The target is Nrp from Lacticaseibacillus.

Target sequence: MIKLYTSGSSKSSREARAWLEANGLPFQEISLSKQGISKEQILELLARSEDGVDSLVSRRSKAFQALDIDFDALSLKQAVDLLAEKPAILRRPIIVDERRLLFGFNQDSVRVFLPREVRRQKLWTALLNTSSV

Starting binder sequence: SLVEMLRALLAEFKKEYAEFVEEMASEMRVVERLIRLARQFVPDDSPPLQFLFAEREGIKAYTEAEAPQHAELGEAMRRRLREAEEEEARRRRQ

Modelled complex:
């Protein structure tokens, strides 16, 4: 099941939602501002992250800079606690399933969420169309 | 031309397969890193490590299931391209 973590009205969040809908991909949307994010959900993101907890944080955001902290000095537990308390410092939107994690919206990158069978079927269809008389 | 279209389609297939291989390698690197880290704190029969071992096996199983699907499609594309090349050559002889 794909989870889409959004920040309300952001353009990239709307684009991600529209793309998932246009491709008929079932997903659960989680509004960070209305629903927040649990520590369990943060740990699920970490299990998919190549670069660990640092990859989850938007260091350039005003919400992060307003904290005025040394994020690199935090223990893993402290970082997870902070992200759950202040989800505004997370990179967003977040698109995640059982195997993959993406931040932001880019049409080339989000293709990884299409099932491989769907991508193969598109190539099969293109190939079979070359057989028409 | 049909030959040009089929060559482009084969190139797109090769790109899709290469991306698949890199994606699986990336997922494997993540899970193996987490296994190395977790082993510093818990034994192999612990729930956290058993979860990570299952994730690793899932990646391997998914990769192995995809291989024959890609081979079938690649073979079909190459066969169709050869047919089109042979037909083009035949038309040039007339």
């Amino acid at each position: 099941m794909i989870k889409l973590y959004t920040s309300g009205s952001s353009k990239s969040s709307r684009e991600a939602r529209a793309w998932l809908e246009a491709n008929g991909l079932p997903f659960q949307e989680i509004s960070l501002s209305k629903q927040g994010i649990s520590k369990e959900q943060i740990l699920e993101l970490l299990a998919r992250s190549e670069d660990g907890v640092d990859s989850l944080v938007s260091r350039r955001s005003k919400a992060f800079q307003a904290l005025d902290i040394d994020f690199d000095a935090l223990s893993l537990k402290q970082a997870v606690d902070l992200l759950a308390e202040k989800p505004a410092i997370l990179r967003r939107p977040i698109i995640v399933d059982e195997r993959r994690l993406l931040f932001g919206f880019n049409q080339d990158s989000v293709r990884v969420f299409l099932p491989r069978e769907v991508r193969r079927q598109k190539l099969w269809t293109a190939l079979l169309n070359t057989s028409s008389v | 031309s049909l030959v040009e279209m089929l060559r482009a389609l084969l190139a797109e297939f090769k790109k899709e397969y290469a991306e698949f291989v890199e994606e699986m390698a990336s997922e494997m690197r993540v899970v193996e890193r987490l296994i190395r880290l977790a082993r510093q704190f818990v034994p192999d029969d612990s729930p956290p490590l058993q979860f990570l071992f299952a994730e690793r096996e899932g990646i391997k199983a998914y990769t192995e299931a995809e291989a024959p699907q890609h081979a079938e499609l690649g073979e079909a594309m190459r066969r169709r391209l050869r047919e089109a090349e042979e037909e083009e050559a035949r038309r040039r002889r007339q």

All structures, and all judgments of whether binding rises, falls or holds, are computed rather than measured.

The first candidate changes binder arginine 33 to lysine and leucine 34 to histidine, both in helix 1. Arg33 hydrogen-bonds to the backbone of target Glu50, while Leu34 grazes target Leu46 and Ala47. Computed binding goes up, and this becomes the baseline. Lys33 makes little contact, but His34 rests against Ala47 and hydrogen-bonds to its backbone, a possible source of the pair's advantage.

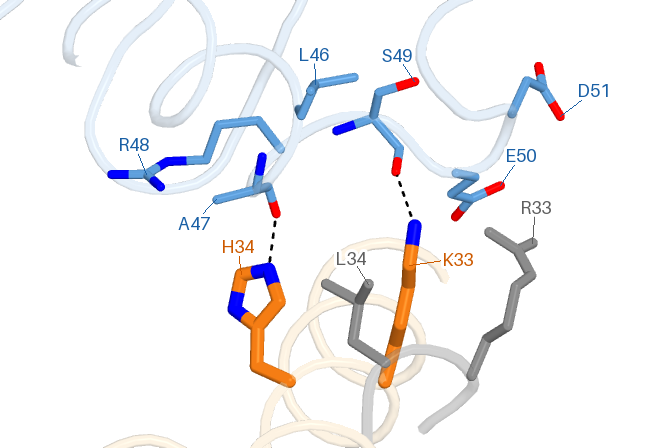
Arginine 33 to lysine and leucine 34 to histidine beside target Leu46 through Asp51, with old side chains gray, new ones orange and target residues blue. Throughout, dashed lines are the polar contacts of just the one model drawn; a bond that most other predictions lack is treated as absent in the text.

In helix 2, binder histidine 70, which has no steady target contact, goes to tyrosine. The result is a predicted gain, and the substitution is kept. Tyr70 lies against target Arg120, which its larger ring probably reaches more easily.

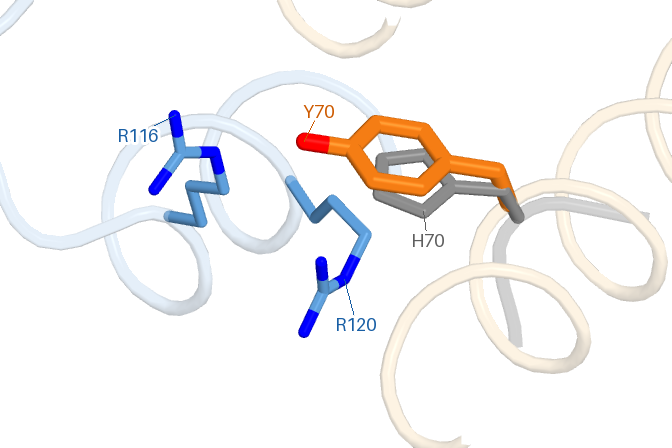
Histidine 70 to tyrosine, with target Arg116 and Arg120.

Next come binder tyrosine 62 to tryptophan, tyrosine 70 to aspartate and arginine 80 to tyrosine. The old residues touch target Arg116, Arg120 and Leu127 respectively, and Arg80 also hydrogen-bonds to target Thr130. By the score, the candidate is inferior and is dropped. Asp70 forms salt bridges with Arg116 and Arg120, perhaps too little to repay the lost ring packing and the hydrogen bonds from positions 62 and 80.

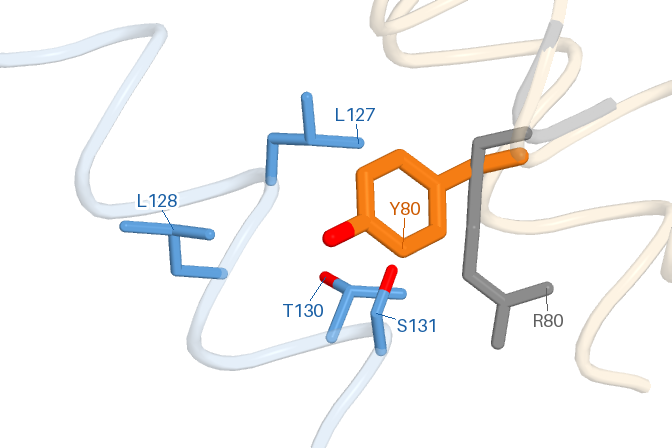
Arginine 80 to tyrosine, with target Leu127, Thr130 and Ser131.

Binder tyrosine 17 to histidine is paired with tyrosine 62 to glutamate. Only Tyr62 has a steady partner, target Arg116. Computed binding holds level, so the baseline stays. His17 makes no lasting contact, while Glu62 forms salt bridges with target Arg99 and Arg116, apparently an even trade for the ring's contacts.

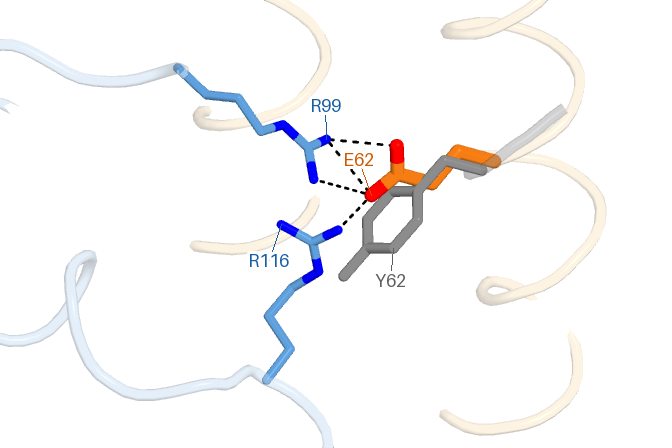
Tyrosine 62 to glutamate, with target Arg99 and Arg116.

Another candidate changes binder lysine 15 to phenylalanine, glutamate 19 to aspartate and arginine 80 to asparagine. Lys15 lacks a steady partner, Glu19 pairs with target Arg111 and Arg119, and Arg80 meets target Leu127 and Thr130. A predicted loss rules the set out. Phe15 only brushes Arg111, Asp19 trades Arg111 for target Arg100 and Arg116, and Asn80 loses Thr130. The shorter reach at 19 and 80 may contribute.

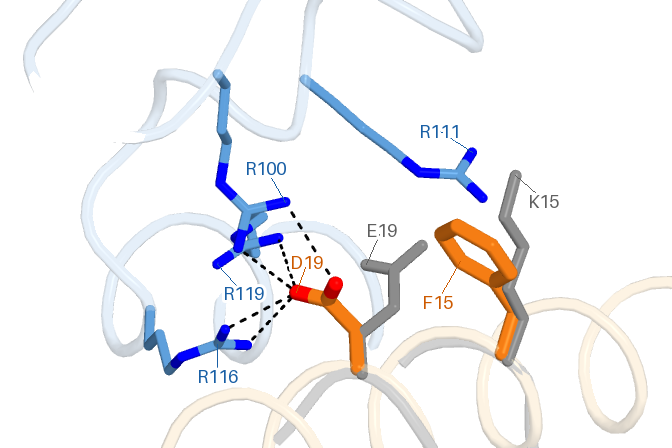
Glutamate 19 to aspartate and lysine 15 to phenylalanine near target Arg100, Arg111, Arg116 and Arg119, with the old binder overlaid on the new pose.

Binder methionine 5 goes to glutamine, phenylalanine 20 to tryptophan and glutamine 69 to methionine. Met5 skims target Thr130, while Phe20 and Gln69 lean on target Arg116 and Arg120 respectively. The score is essentially unmoved, and none is kept. Each replacement retains its predecessor's contact, suggesting some tolerance here.

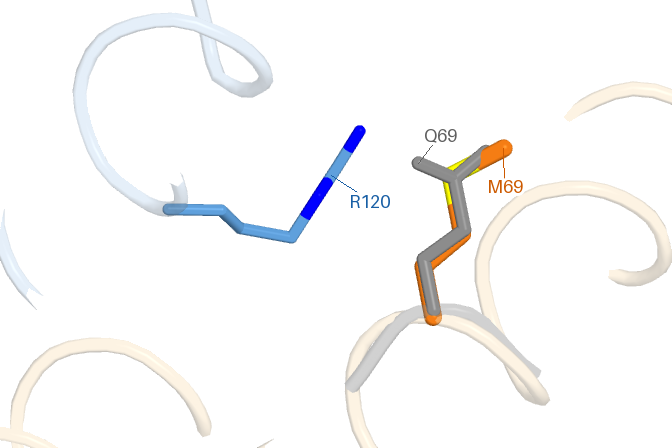
Glutamine 69 to methionine, with target Arg120.

Binder phenylalanine 13 to valine and histidine 34 to isoleucine alter residues resting on target Leu123 and Ala47 respectively. Computed binding goes down, leaving the baseline in place. Both new side chains scarcely reach those partners, so weaker packing is a likely cause. Their beta-branched shapes also tend to suit helices less well.

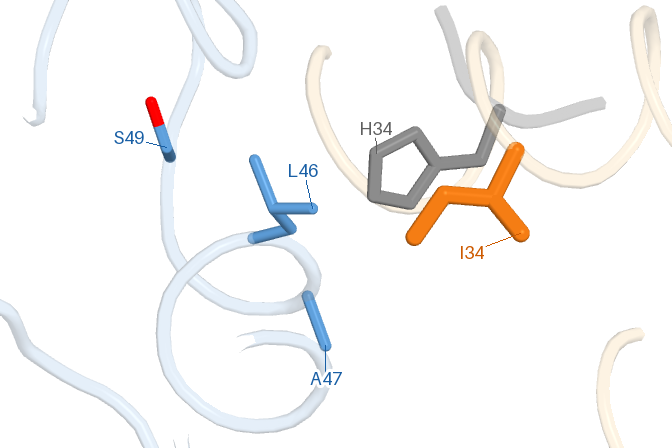
Histidine 34 to isoleucine, with target Leu46, Ala47 and Ser49.

Binder leucine 73, nestled among target Arg120, Leu123 and Trp124, changes to asparagine. The predicted loss is large, and leucine stays. Asn73 retains only Trp124, and binder Phe13, Gln69 and Glu72 lose packing too. A small polar side chain probably disrupts the middle of a hydrophobic patch.

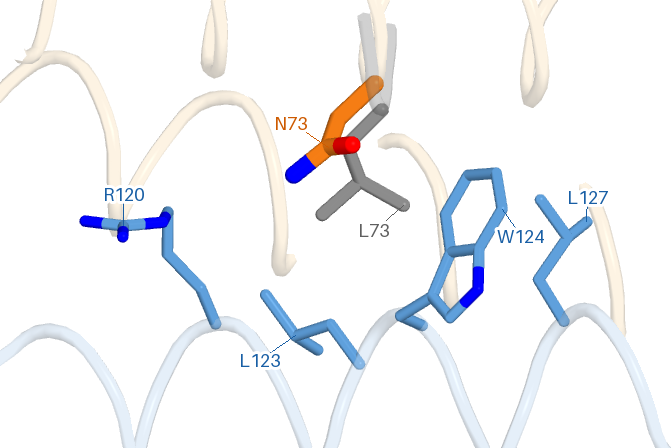
Leucine 73 to asparagine, with target Arg120, Leu123, Trp124 and Leu127.

The next substitutions are binder histidine 34 to asparagine and tyrosine 62 to aspartate. His34 sits against target Ala47, and Tyr62 packs and hydrogen-bonds with target Arg116. Computed binding goes up sharply, making this the baseline. Asn34 hydrogen-bonds to the Ala47 backbone, Asp62 forms a salt bridge with target Arg99, and binder Lys33 shifts to the backbone of target Leu46. Better polar pairing seems likely, though neither substitution is tested alone.

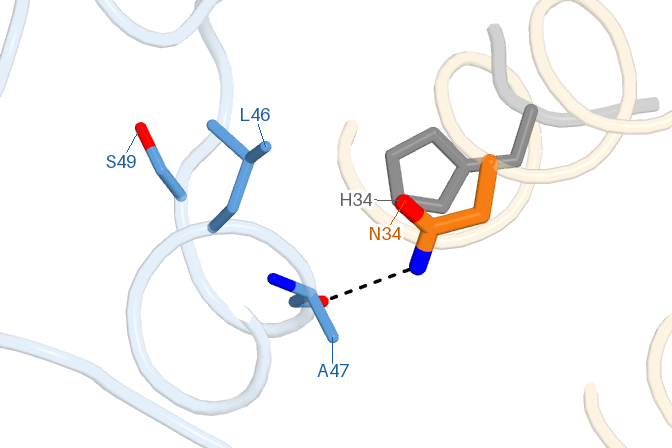
Histidine 34 to asparagine, with target Leu46, Ala47 and Ser49.

Binder asparagine 34, bonded to the backbone of target Ala47, now goes to tryptophan. This candidate is inferior by the score and is set aside. Trp34 presses on Ala47 without the hydrogen bond, and binder Lys33 loses its bond to target Leu46. This stretch of backbone appears to favor hydrogen bonding over bulk.

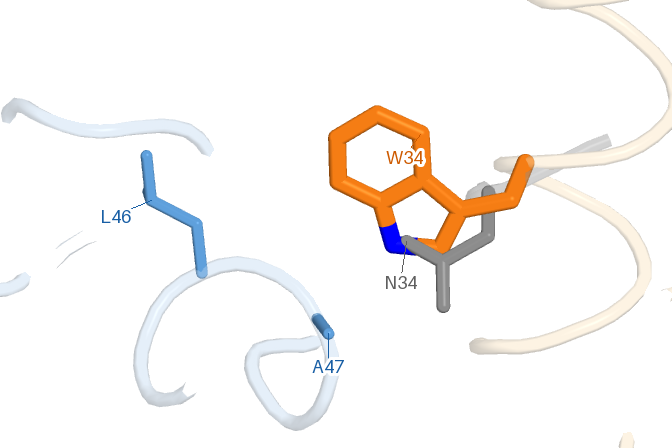
Asparagine 34 to tryptophan, with target Leu46 and Ala47.

Binder glutamate 66 to aspartate shortens an acid paired with target Arg116 and Arg120. Predicted binding is about the same, so Glu66 remains. Aspartate reaches both arginines too, suggesting that charge matters more than length here.

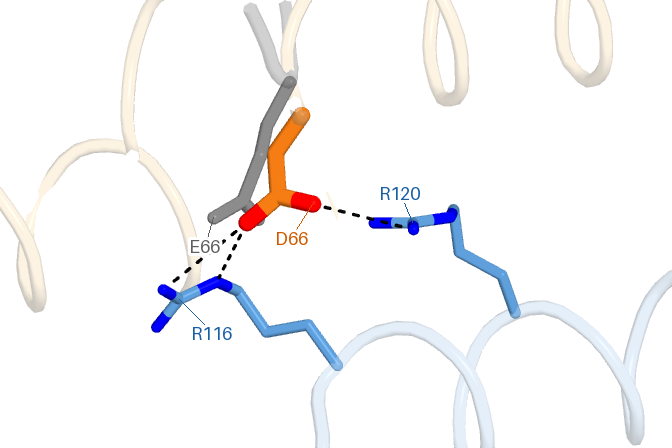
Glutamate 66 to aspartate, with target Arg116 and Arg120.

A further candidate changes binder glutamate 19 to methionine, serine 26 to arginine and phenylalanine 51 to alanine. Glu19 pairs with target Arg111 and Arg119, Ser26 hydrogen-bonds to target Glu50, and Phe51 has no stable target contact. It is superior by the score, and all three carry forward. Met19 lies across target Arg111, Val112 and Arg119, while Arg26 forms a salt bridge with Glu50 and bonds to the backbone of target Arg48. Either may help; Ala51 stays off the interface.

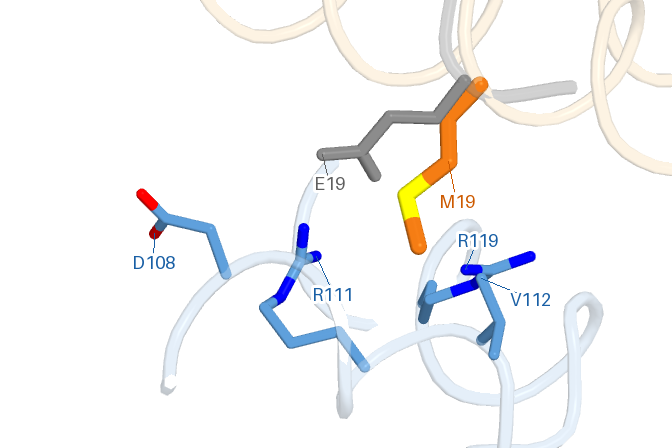
Glutamate 19 to methionine, with target Asp108, Arg111, Val112 and Arg119.

Binder methionine 19 to glutamate and arginine 26 to aspartate revisit those contacts around target Val112 and Glu50. Computed binding goes down, and the baseline stands. Glu19 recovers its salt bridges at the expense of packing, and Asp26 puts negative charge beside Glu50. Lost packing and repulsion could both contribute.

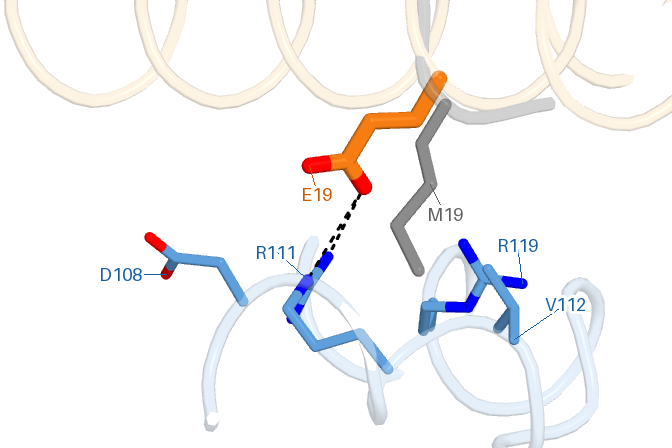
Methionine 19 to glutamate, with target Asp108, Arg111, Val112 and Arg119.

Binder leucine 9 goes to glutamine and glutamate 16 to tryptophan. Leu9 covers target Ala126 and Leu127, while Glu16 pairs with target Arg111 and Arg119. The outcome is a predicted loss, and neither is retained. Gln9 hydrogen-bonds to target Ala126 and Thr130, and Trp16 extends to target Leu114. These additions seem not to offset losing the Leu127 contact and Glu16's salt bridges.

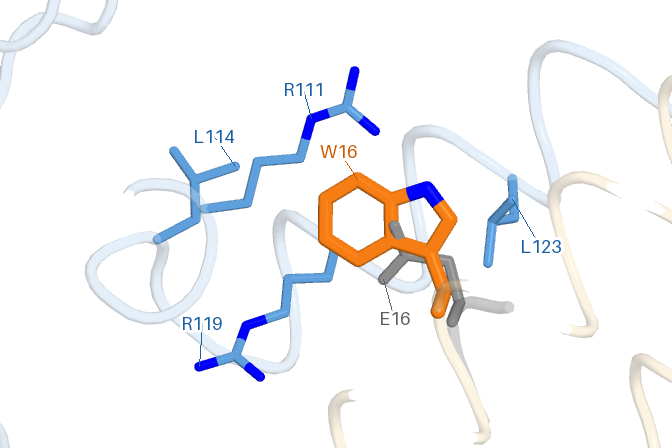
Glutamate 16 to tryptophan, with target Arg111, Leu114, Arg119 and Leu123.

Binder leucine 2 to glutamine comes with valine 30 to isoleucine and asparagine 34 to histidine. Leu2 touches target Thr130, Val30 target Arg48 and Glu50, and Asn34 target Ala47. Computed binding changes little, so the baseline is retained. Gln2 and His34 hydrogen-bond to the backbones of their predecessors' partners, and Ile30 adds target Ser49. The interface appears broadly preserved.

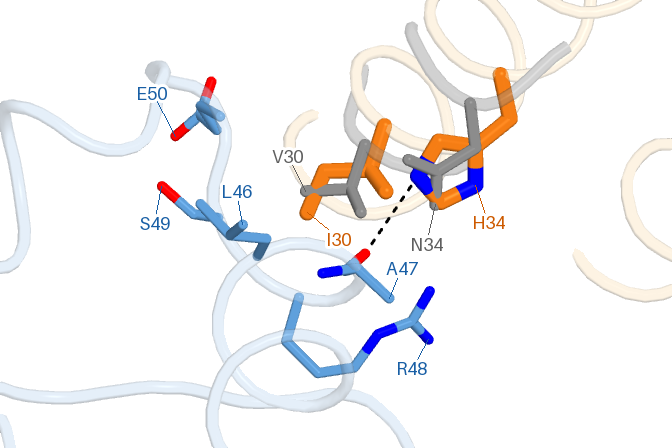
Valine 30 to isoleucine and asparagine 34 to histidine, with target Leu46 through Glu50.

Binder arginine 26 to serine and aspartate 62 to glutamate alter the salt-bridge partners of target Glu50 and Arg99 respectively. The candidate roughly ties by the score and is not adopted. Ser26 hydrogen-bonds to Glu50, and Glu62 reaches target Arg116 as well as Arg99. The effects may cancel, or both may be small.

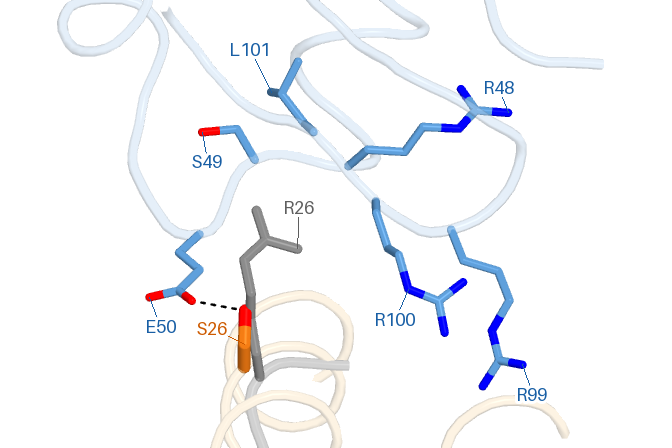
Arginine 26 to serine, with target Arg48, Glu50 and Arg99.

Binder leucine 2 goes to proline, leucine 9 to phenylalanine and glutamate 66 to proline. Leu2 meets target Thr130, Leu9 target Ala126 and Leu127, and Glu66 target Arg116 and Arg120. Computed binding goes down steeply, and the set is discarded. Pro2 loses steady contact, Phe9 trades Leu127 for Thr130, and Pro66 forfeits the salt bridges. Proline may also distort helix 2, although the separate effects are unresolved.

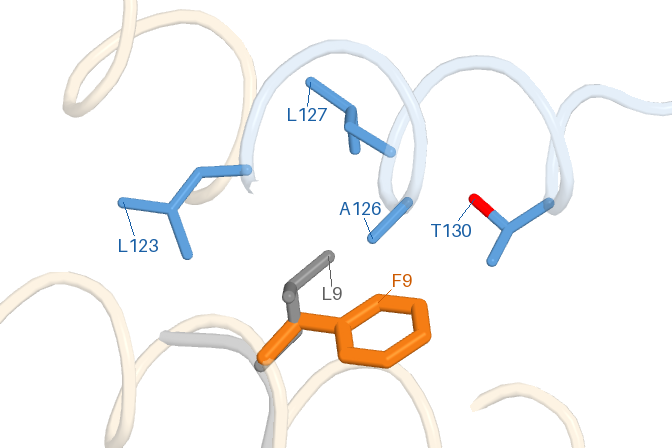
Leucine 9 to phenylalanine, with target Leu123, Ala126, Leu127 and Thr130.

The best design overall carries Met19, Arg26, Lys33, Asn34, Ala51, Asp62 and Tyr70. It is far superior to the start by the score, and its interface is predicted with confidence.

Final binder sequence: SLVEMLRALLAEFKKEYAMFVEEMAREMRVVEKNIRLARQFVPDDSPPLQALFAEREGIKADTEAEAPQYAELGEAMRRRLREAEEEEARRRRQ

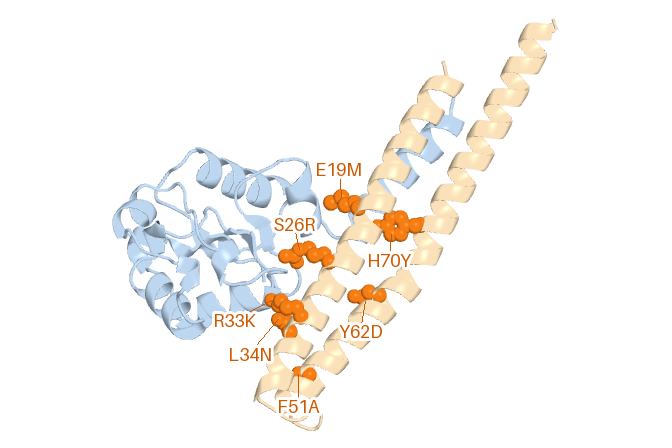
The whole final complex, with the target pale blue, the binder pale orange and side chains that differ from the start as orange spheres.

The predictions favor a binder that covers target Leu123, Trp124 and Leu127 with hydrophobic side chains. The clearest evidence is for binder Leu73, which shares this patch with Leu9, Phe13 and Met77. The target's arginines appear to want both charge and packing: acids at binder positions 16, 23, 27, 62 and 66, tyrosine at 70, and possibly methionine at 19.

Along target Leu46 through Glu50, the predictions favor hydrogen-bond donors on the binder: asparagine or histidine at 34, lysine at 33, and arginine or serine at 26. Binder Arg80 similarly reaches target Thr130. Asparagine at binder position 73 and tryptophan at 34 each bring a predicted loss alone. Combined substitutions argue, less directly, against an acid at 26 or 70, a small side chain at 13, removing the charge at 16 or 80, and proline within the helices.